A binder at this site has to cover nonpolar side chains while also accommodating the charged groups and exposed backbone that lie among them. Burying hydrocarbon is generally favorable, but a polar group that loses its water needs a new partner. The target posing this problem is an AraC family transcriptional regulator from Burkholderiaceae, possibly a single domain of it.

Target sequence: MARAFLTHQQIFDQSVEHLLSQGGASLLPRGGGAYRGRCGGCPVGALVRPNDYRTSMEGVPVRFVIAEAVRIPGYMDAGVAALKRALLRARINIYSRETIELLSCLQNVHDVFGIWEWNDRLRSIARQFGLSTHSLMRAA

Starting minibinder, 63 residues: MEEEFKKKAKKIYKKIKESGFEPQKYKKLLNMIFVVQMDVDKGIPIDEISFKKIKEEAKEVFS

The two are predicted to dock like this:
Amino acid sequence: MARAFLTHQQIFDQSVEHLLSQGGASLLPRGGGAYRGRCGGCPVGALVRPNDYRTSMEGVPVRFVIAEAVRIPGYMDAGVAALKRALLRARINIYSRETIELLSCLQNVHDVFGIWEWNDRLRSIARQFGLSTHSLMRAA
Amino acid sequence: MEEEFKKKAKKIYKKIKESGFEPQKYKKLLNMIFVVQMDVDKGIPIDEISFKKIKEEAKEVFS
């Protein structure tokens, strides 16, 4: 049986479980979220297998995986390629614009908002993508 | 607020293009813009808090 892509519900639930377990942002020295950092990683980084992580991914917004996001030509091409490969190997459908949009929203929660805002922002994402919030209720 | 955001986003992209890039420096700002742009593309009203954070981050990055 062929390996199926993760569903949006699975992606959301794993991201919620990761964020609430980590309990804080994992940031790069110059700011911005890390895929793999000192204190853990962003929810996209948590989906990436350890062996597929490449440091060239750091600094790449996950949105750059879809073609429209690379309208700054040449910007971080090697990191984008590594991220695409890592996400595919993690059963993420990188060919689905909506899937990458979900990942962008989840990465934004980690990278931009304080931990006191995470619950509300994650609930908003669930509503936007038509997802169950059971993982948030368990963690509360 | 949509037109104000579009104008600001274009200005930010231009500044990033012109400034000899530091990838980690711009990641947060770019992803913030992409999330708000997604809302605009779908006809969803812009979240004022999200747009305020974009403006604040741009000040920090380009100061």
């Amino acid at each position: 049986m062929a390996r199926a892509f993760l569903t949006h519900q699975q992606i959301f639930d794993q991201s919620v479980e990761h964020l609430l377990s980590q309990g804080g942002a994992s940031l790069l020295p110059r700011g911005g979220g890390a895929y793999r950092g000192r204190c853990g990683g962003c929810p996209v980084g948590a989906l990436v297998r350890p062996n597929d992580y490449r440091t060239s991914m750091e600094g790449v917004p996950v949105r750059f995986v879809i073609a429209e996001a690379v309208r700054i030509p040449g910007y971080m091409d090697a990191g984008v390629a590594a991220l695409k490969r890592a996400l595919l190997r993690a059963r993420i459908n990188i060919y689905s614009r909506e899937t990458i949009e979900l990942l962008s929203c989840l990465q934004n929660v980690h990278d931009v908002f304080g931990i006191w805002e995470w619950n509300d922002r994650l609930r908003s994402i669930a509503r936007q993508f038509g997802l169950s919030t059971h993982s948030l209720m368990r963690a509360a | 607020m949509e037109e104000e955001f579009k104008k600001k986003a274009k200005k930010i992209y231009k500044k990033i293009k012109e400034s000899g890039f530091e990838p980690q420096k711009y990641k947060k700002l770019l992803n913030m813009i992409f999330v708000v742009q997604m809302d605009v593309d779908k006809g969803i009203p812009i979240d004022e808090i999200s747009f305020k954070k974009i403006k604040e981050e741009a000040k920090e990055v380009f100061s």

Nothing here was measured in an experiment: the structures and the effects on binding are all computed predictions.

In the starting model, the binder's second helix supplies most of the interface. It lies against nonpolar target residues such as Pro61, Phe64 and Val112, and polar ones such as Glu101, Ser104, Asn108 and Asp111. The flanking loops and the third helix add further contacts. Every change is made in the binder, and each variant is compared with the baseline, meaning the best design so far.

## Variant 1: Met32→Phe

Met32→Phe, in the second helix, is predicted to destabilize the complex greatly. Methionine rests against target Val112, whereas with phenylalanine the binder cannot be placed reliably. A plausible inference is that a rigid aromatic ring does not fit a space to which a flexible chain can adapt. The starting design remains the baseline.

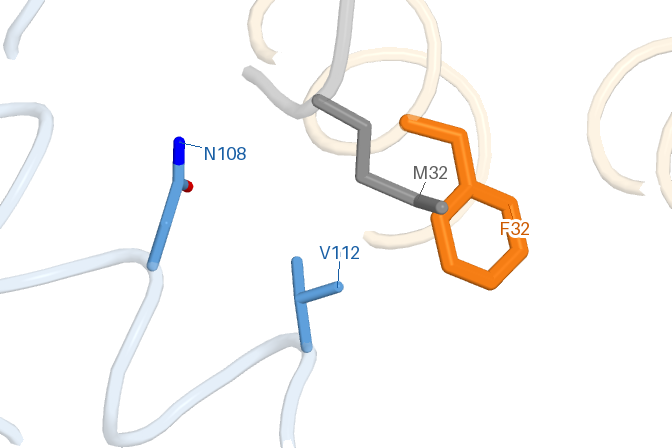
Met32→Phe, with the old side chain in gray, the new one in orange, and target residues Asn108 and Val112 in blue. Throughout, dashed lines are the polar contacts of just the one model drawn; some don't hold up in repeat predictions, and the text doesn't count them.

## Variant 2: Glu22→Val

Glu22→Val, in the loop before the second helix, is expected to reduce affinity. Glutamate forms a salt bridge with target Arg30, while valine finds no lasting partner. Contacts shift elsewhere, and binder Asn31 gains a hydrogen bond to target Ser104, but this apparently does not repay the lost charge pair. Glutamate stays.

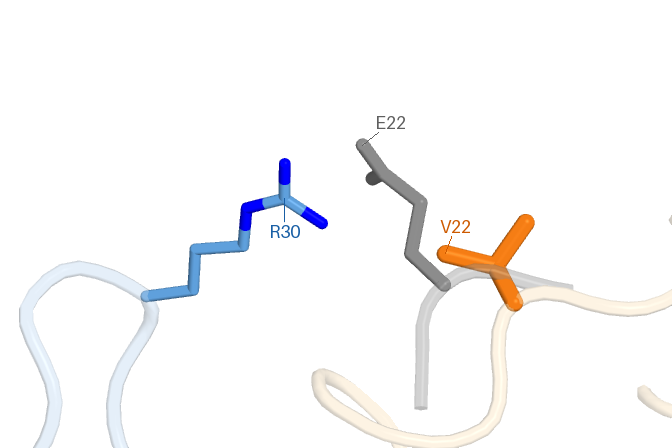
Glu22→Val beside target Arg30.

## Variant 3: Lys27→Arg, Lys42→His, Asp47→Asn

Together, Lys27→Arg and Lys42→His in the second helix and Asp47→Asn in the following loop are predicted to diminish binding. Arginine preserves lysine's hydrogen bond to the backbone of target Gly33 and its salt bridge with Asp111, and also reaches target Tyr35, Cys42 and Gln107. However, binder positions 42 and 47 give up their salt bridges with target Glu101 and Arg121, respectively. Those losses may outweigh the added packing, though the effects cannot be separated. None of the changes is kept.

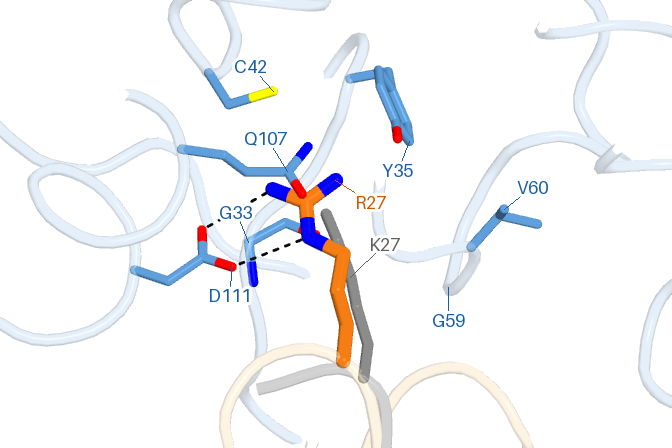
Lys27→Arg among target Gly33, Tyr35, Cys42, Gly59, Val60, Gln107 and Asp111.

## Variant 4: Met32→Ile

Met32→Ile is expected to enhance affinity. Both side chains lie against target Val112, so the contacts alone do not explain the gain. Isoleucine is less flexible than methionine and smaller than phenylalanine, and may cover the valine with less loss of freedom and no crowding. Ile32 enters the baseline.

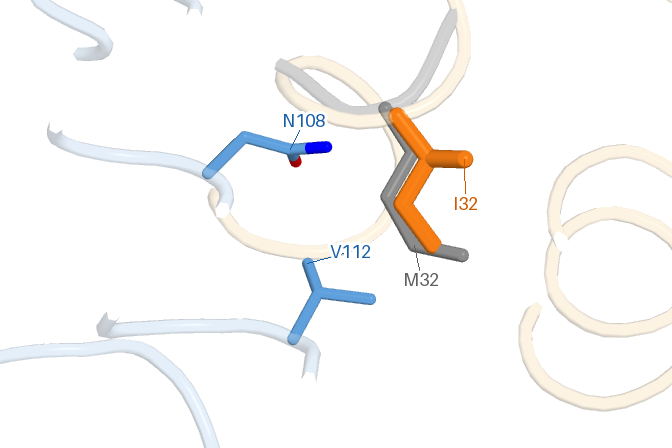
Met32→Ile near target Asn108 and Val112.

## Variant 5: Pro23→Gln, Val35→Phe, Ser50→Trp

Combining Pro23→Gln and Val35→Phe in the second helix with Ser50→Trp in the third is predicted to diminish binding sharply. Position 23 leaves target Tyr75 and hydrogen bonds to the backbone of target Ser56 and Glu58. Position 35 moves from target Cys105 and Asn108 to Phe113, which the new tryptophan also touches, and binder Lys28 loses target Val112. The rearrangement suggests that the larger side chains displace the binder, although no single change can be blamed. The baseline is unchanged.

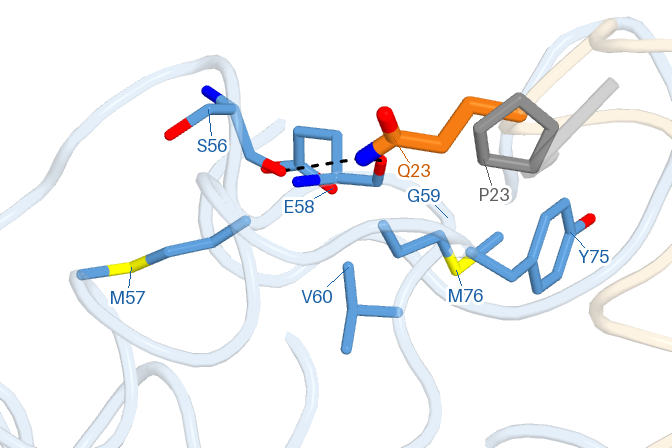
Pro23→Gln with the target's Ser56 to Val60 segment, Tyr75 and Met76.

## Variant 6: Lys8→Val, Ile32→Met, Ile33→Val

Lys8→Val in the first helix, with Ile32→Met and Ile33→Val in the second, is predicted to destabilize the complex. Positions 8 and 33 make no persistent target contact before or after, and methionine still meets target Val112. Elsewhere, the salt bridge from binder Glu22 to target Arg30 is among the contacts lost. Undoing the gain of variant 4 could account for the result, but the two valines may contribute. The set is discarded.

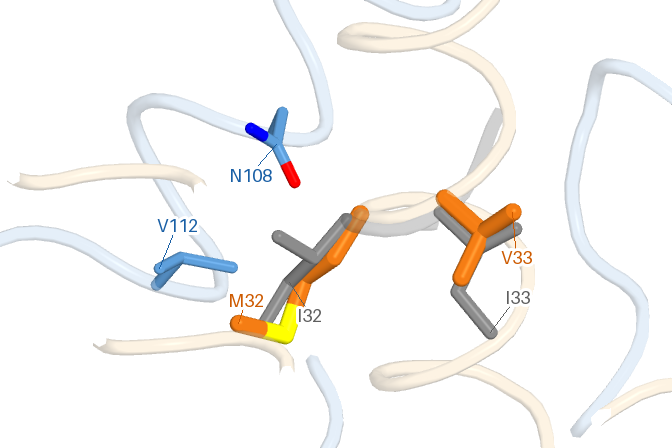
Ile32→Met and Ile33→Val, shown with target Asn108 and Val112.

## Variant 7: Ile16→Phe, Glu22→Pro, Ser50→Asn

The combination of Ile16→Phe, Glu22→Pro and Ser50→Asn is expected to reduce affinity severely. In the baseline, Ile16 of the first helix touches target Ile72, Glu22 pairs with target Arg30, and Ser50 only grazes target Phe113 and Arg121. The variant has no dependable bound arrangement. Proline cannot form the salt bridge, but its share of the loss is unknown, and all three changes are dropped.

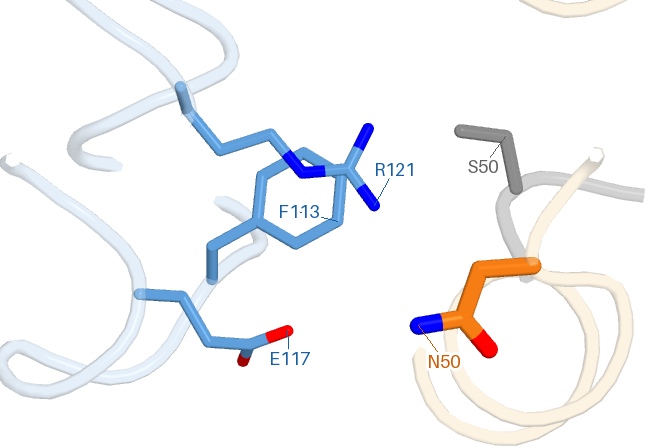
Ser50→Asn, laid onto the earlier design's pose, near target Phe113, Glu117 and Arg121.

## Variant 8: Lys27→Ser

Shortening a side chain with Lys27→Ser is predicted to diminish binding. Lysine runs along target Gly59, Val60 and Pro61, and engages both the backbone of target Gly33 and the charge of Asp111. Serine retains only the contacts with Gly59 and Pro61. It appears to lack the reach and charge that this polar site favors, so lysine stays.

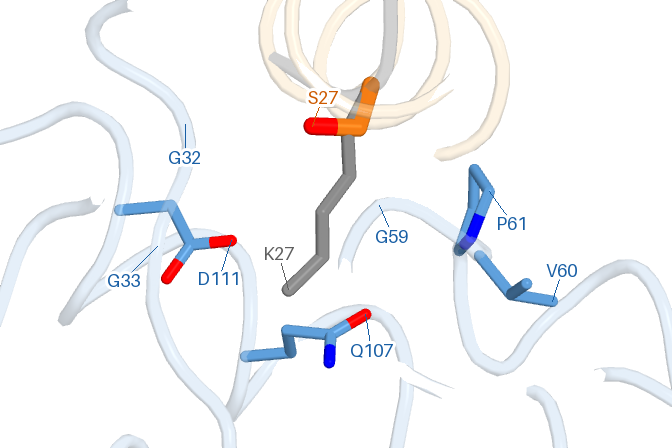
Lys27→Ser among target Gly32, Gly33, Gly59, Val60, Pro61, Gln107 and Asp111.

## Variant 9: Asp39→Ser

Asp39→Ser, late in the second helix, is predicted to destabilize the complex strongly. Aspartate merely brushes target Gln128, yet the serine variant yields no trustworthy model of the complex. So slight a contact does not explain so large an effect. Aspartate is retained.

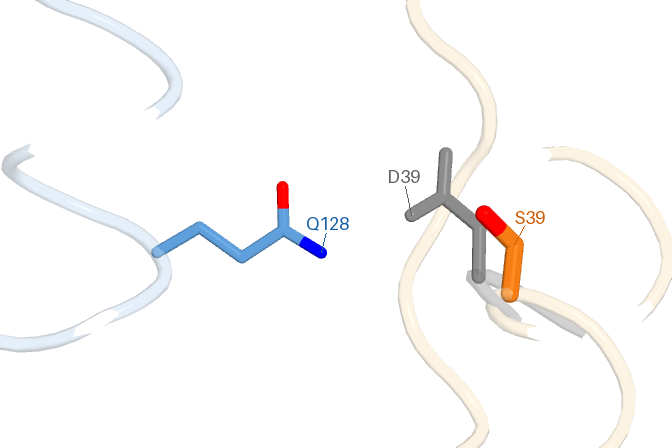
Asp39→Ser beside target Gln128.

## Variant 10: Pro23→Val

Pro23→Val is expected to reduce affinity by a wide margin. Valine keeps proline's contact with target Tyr75 and adds Gly59 and Met76, while binder Phe21 loses target Met76. Extra neighbors are therefore no guarantee of improvement. Proline restricts its own backbone and often suits the start of a helix, so its value here may lie in shaping the turn into the second helix. It remains in the baseline.

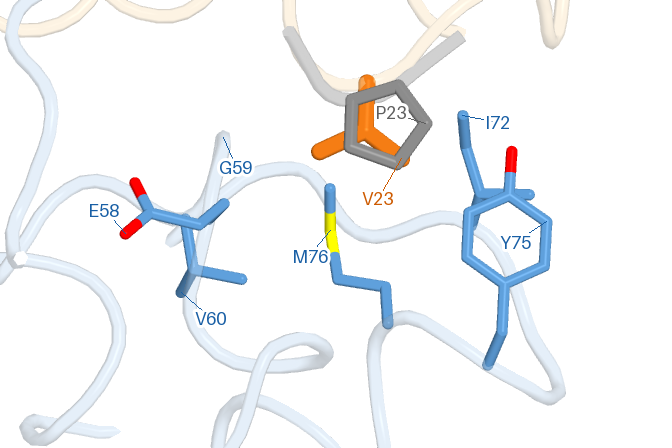
Pro23→Val with target Glu58, Gly59, Val60, Ile72, Tyr75 and Met76.

## Variant 11: Ile32→Thr

Ile32→Thr is predicted to diminish binding greatly. Isoleucine covers target Val112, but with threonine the binder's placement becomes uncertain. Both residues branch at the beta carbon, so branching alone is not enough. The series of methionine, phenylalanine, isoleucine and threonine suggests a need for a nonpolar side chain of moderate size. Ile32 stays.

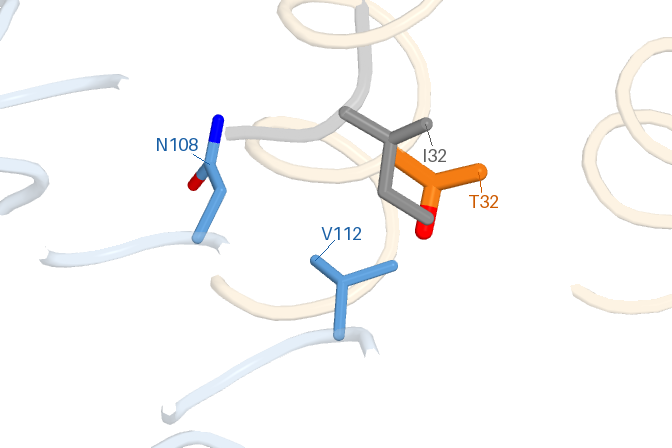
Ile32→Thr next to target Asn108 and Val112.

## Variant 12: Pro23→Ile, Lys27→Asn, Phe34→Arg

Made together in the second helix, Pro23→Ile, Lys27→Asn and Phe34→Arg are predicted to destabilize the complex severely. They remove the proline against target Tyr75, the lysine paired with target Asp111, and the ring lying on target Pro61, Arg63 and Phe64. No reliable bound structure emerges. An arginine near target Arg63 could be repelled, but any of the changes might be responsible, and none is carried forward.

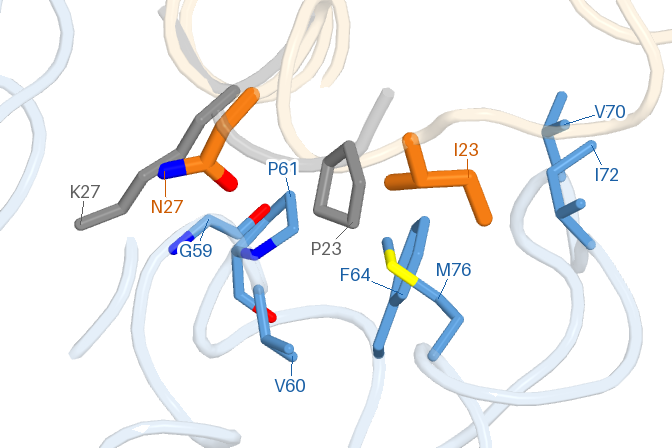
Lys27→Asn and Pro23→Ile, laid onto the earlier design's pose, with target Gly59, Val60, Pro61, Phe64, Val70, Ile72 and Met76.

## Variant 13: Pro23→Trp

Pro23→Trp is expected to reduce affinity sharply. Where proline sat against target Tyr75, tryptophan leaves the binder without a well-defined position. Its bulk may be hard to house, but the much smaller valine also fared poorly, which points to the loss of proline's geometry as a possible shared cause. The baseline keeps proline.

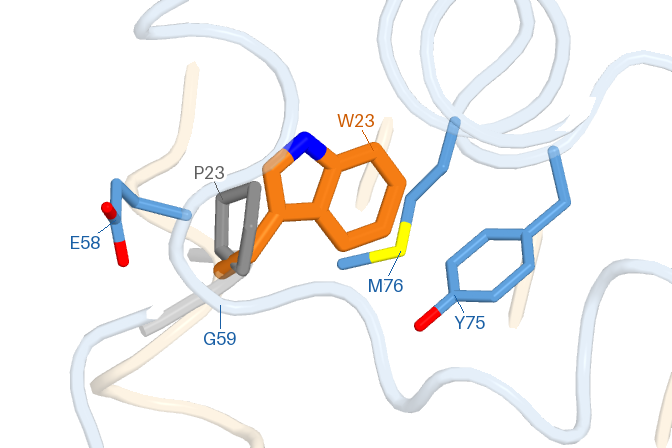
Pro23→Trp near target Glu58, Gly59, Tyr75 and Met76.

## Variant 14: Gln24→Lys

Early in the second helix, Gln24→Lys is predicted to diminish binding. Glutamine touches target Leu28, whereas lysine lies against target Glu58 and Gly59 without forming a salt bridge. Binder Phe21 also loses target Met76. A nearby opposite charge seems insufficient to make up for the original packing, and the change is dropped.

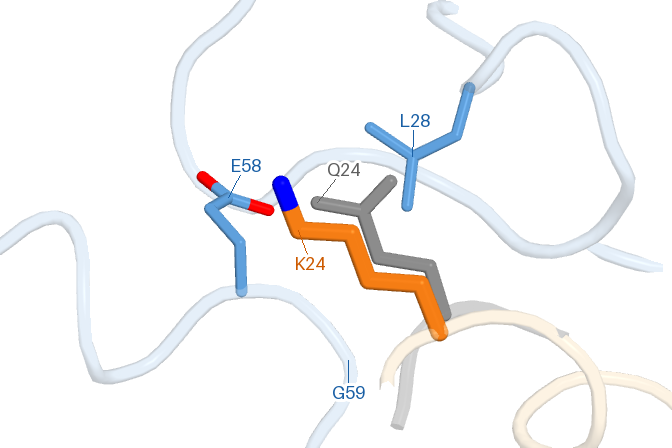
Gln24→Lys with target Leu28, Glu58 and Gly59.

## Variant 15: Lys27→Thr

Lys27→Thr is predicted to destabilize the complex greatly, and the binder can no longer be positioned with confidence. Like serine, threonine is short and neutral, a poor substitute for lysine's links to target Gly33 and Asp111. The larger penalty may reflect the awkward fit of a beta branch at this point in the helix. Lysine is retained.

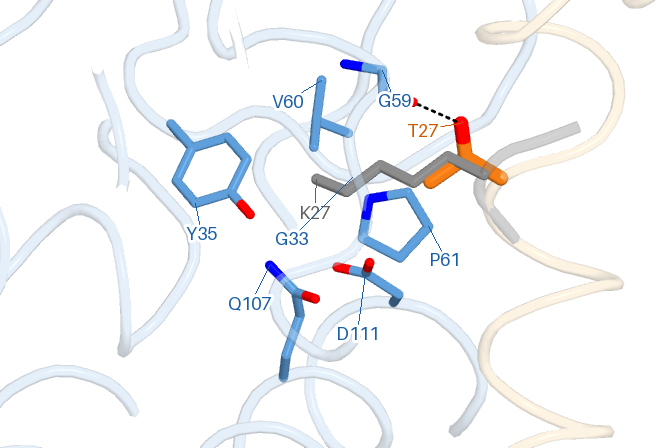
Lys27→Thr among target Gly33, Tyr35, Gly59, Val60, Pro61, Gln107 and Asp111.

## Variant 16: Glu22→Ile

Glu22→Ile is expected to reduce affinity steeply. It removes the carboxylate that pairs with target Arg30, and no convincing bound arrangement is found. With the valine result, this suggests that branched hydrocarbon suits this loop position poorly, although the contacts do not show why isoleucine costs more. Glu22 stays.

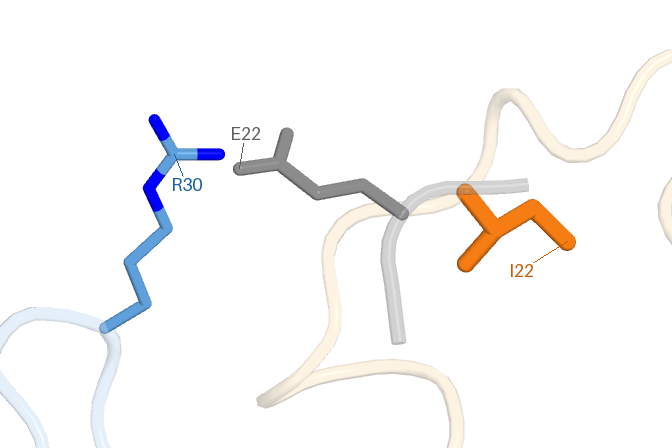
Glu22→Ile, laid onto the earlier design's pose, beside target Arg30.

## Variant 17: Ser50→Gln

In the third helix, Ser50→Gln is predicted to boost binding. Serine scarcely reaches the target, while glutamine lies against target Phe113 and hydrogen bonds to Asn108. Binder Asn31 also gains a hydrogen bond to target Asn108, and binder Asp41 pairs with target Arg97, though binder Phe21 loses target Met76. Glutamine's length probably lets it span the gap and deliver an amide to a polar partner. Gln50 joins Ile32 in the baseline.

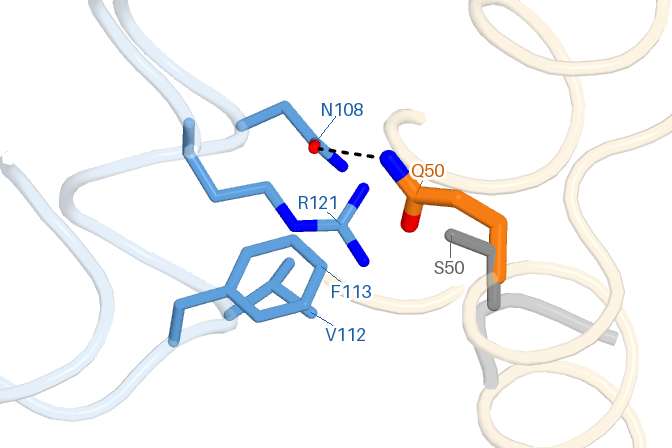
Ser50→Gln with target Asn108, Val112, Phe113 and Arg121.

## Variant 18: Tyr13→Phe, Lys17→Glu, Met38→Ile

Tyr13→Phe and Lys17→Glu in the first helix, together with Met38→Ile in the second, are predicted to stabilize the complex. The ring at position 13 shifts from target Ile72 to Val70, which binder Phe34 now touches too. Position 17 loses a marginal contact with target Ile72, and position 38 keeps target Glu101 but leaves Cys105.

The charge pairing looks less favorable: binder Asp41 and Lys42 lose their salt bridges, and Asp41 approaches the like charge of target Glu101. Better packing around target Val70 may compensate, but the contacts do not settle this or single out a change. All three are kept.

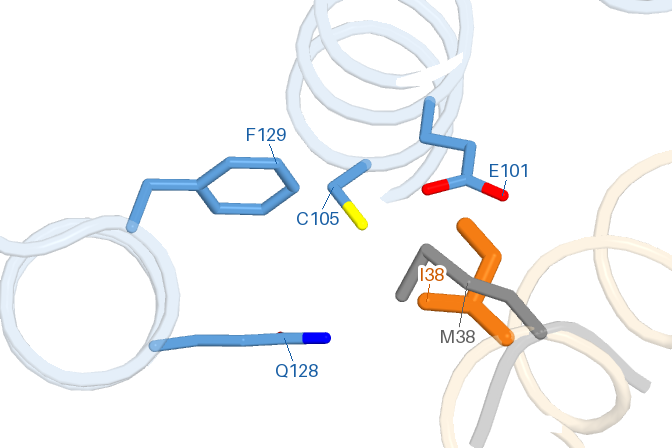
Met38→Ile with target Glu101, Cys105, Gln128 and Phe129.

## What this target asks of a binder

The best design overall is variant 18, which carries Tyr13→Phe, Lys17→Glu, Met32→Ile, Met38→Ile and Ser50→Gln. Together these changes are expected to enhance affinity greatly over the start, and the interface is modelled with confidence.

Final sequence: MEEEFKKKAKKIFKKIEESGFEPQKYKKLLNIIFVVQIDVDKGIPIDEIQFKKIKEEAKEVFS

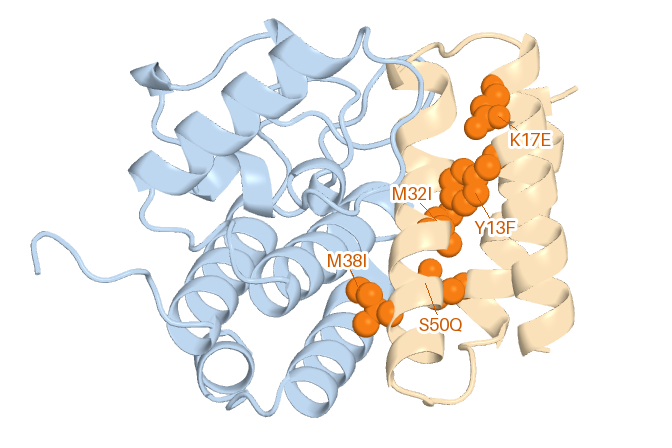
The whole final complex, with the target in pale blue, the binder in pale orange, and side chains that differ from the start as orange spheres.

The predictions favor a second helix that matches nonpolar side chains closely to the target surface. Binder position 32 does best with a medium-sized aliphatic residue, isoleucine, against target Val112. In the final model, binder Phe34 covers target Pro61, Arg63, Phe64 and Val70, and binder Val35 meets target Ser104, Cys105 and Asn108. Binder Phe13 and Phe21 extend the packing over the target's Val70 to Met76 stretch, though none of these four positions was varied alone.

The favored polar residues are those able to reach a specific partner. Binder Lys27 supplies length and positive charge for target Gly33 and Asp111, the amides of binder Asn31 and Gln50 engage target Asn108, and binder Asp47 pairs with target Arg121. The predictions also favor keeping the binder's Pro23, Gln24, Asp39 and Glu22, although in the final model Glu22 makes a backbone hydrogen bond to target Tyr75 in place of its earlier salt bridge.

In the binder, they argue against an aromatic or small polar residue at position 32, a short neutral one at 27, branched hydrocarbon at 22, lysine at 24, serine at 39, and replacing the proline at 23.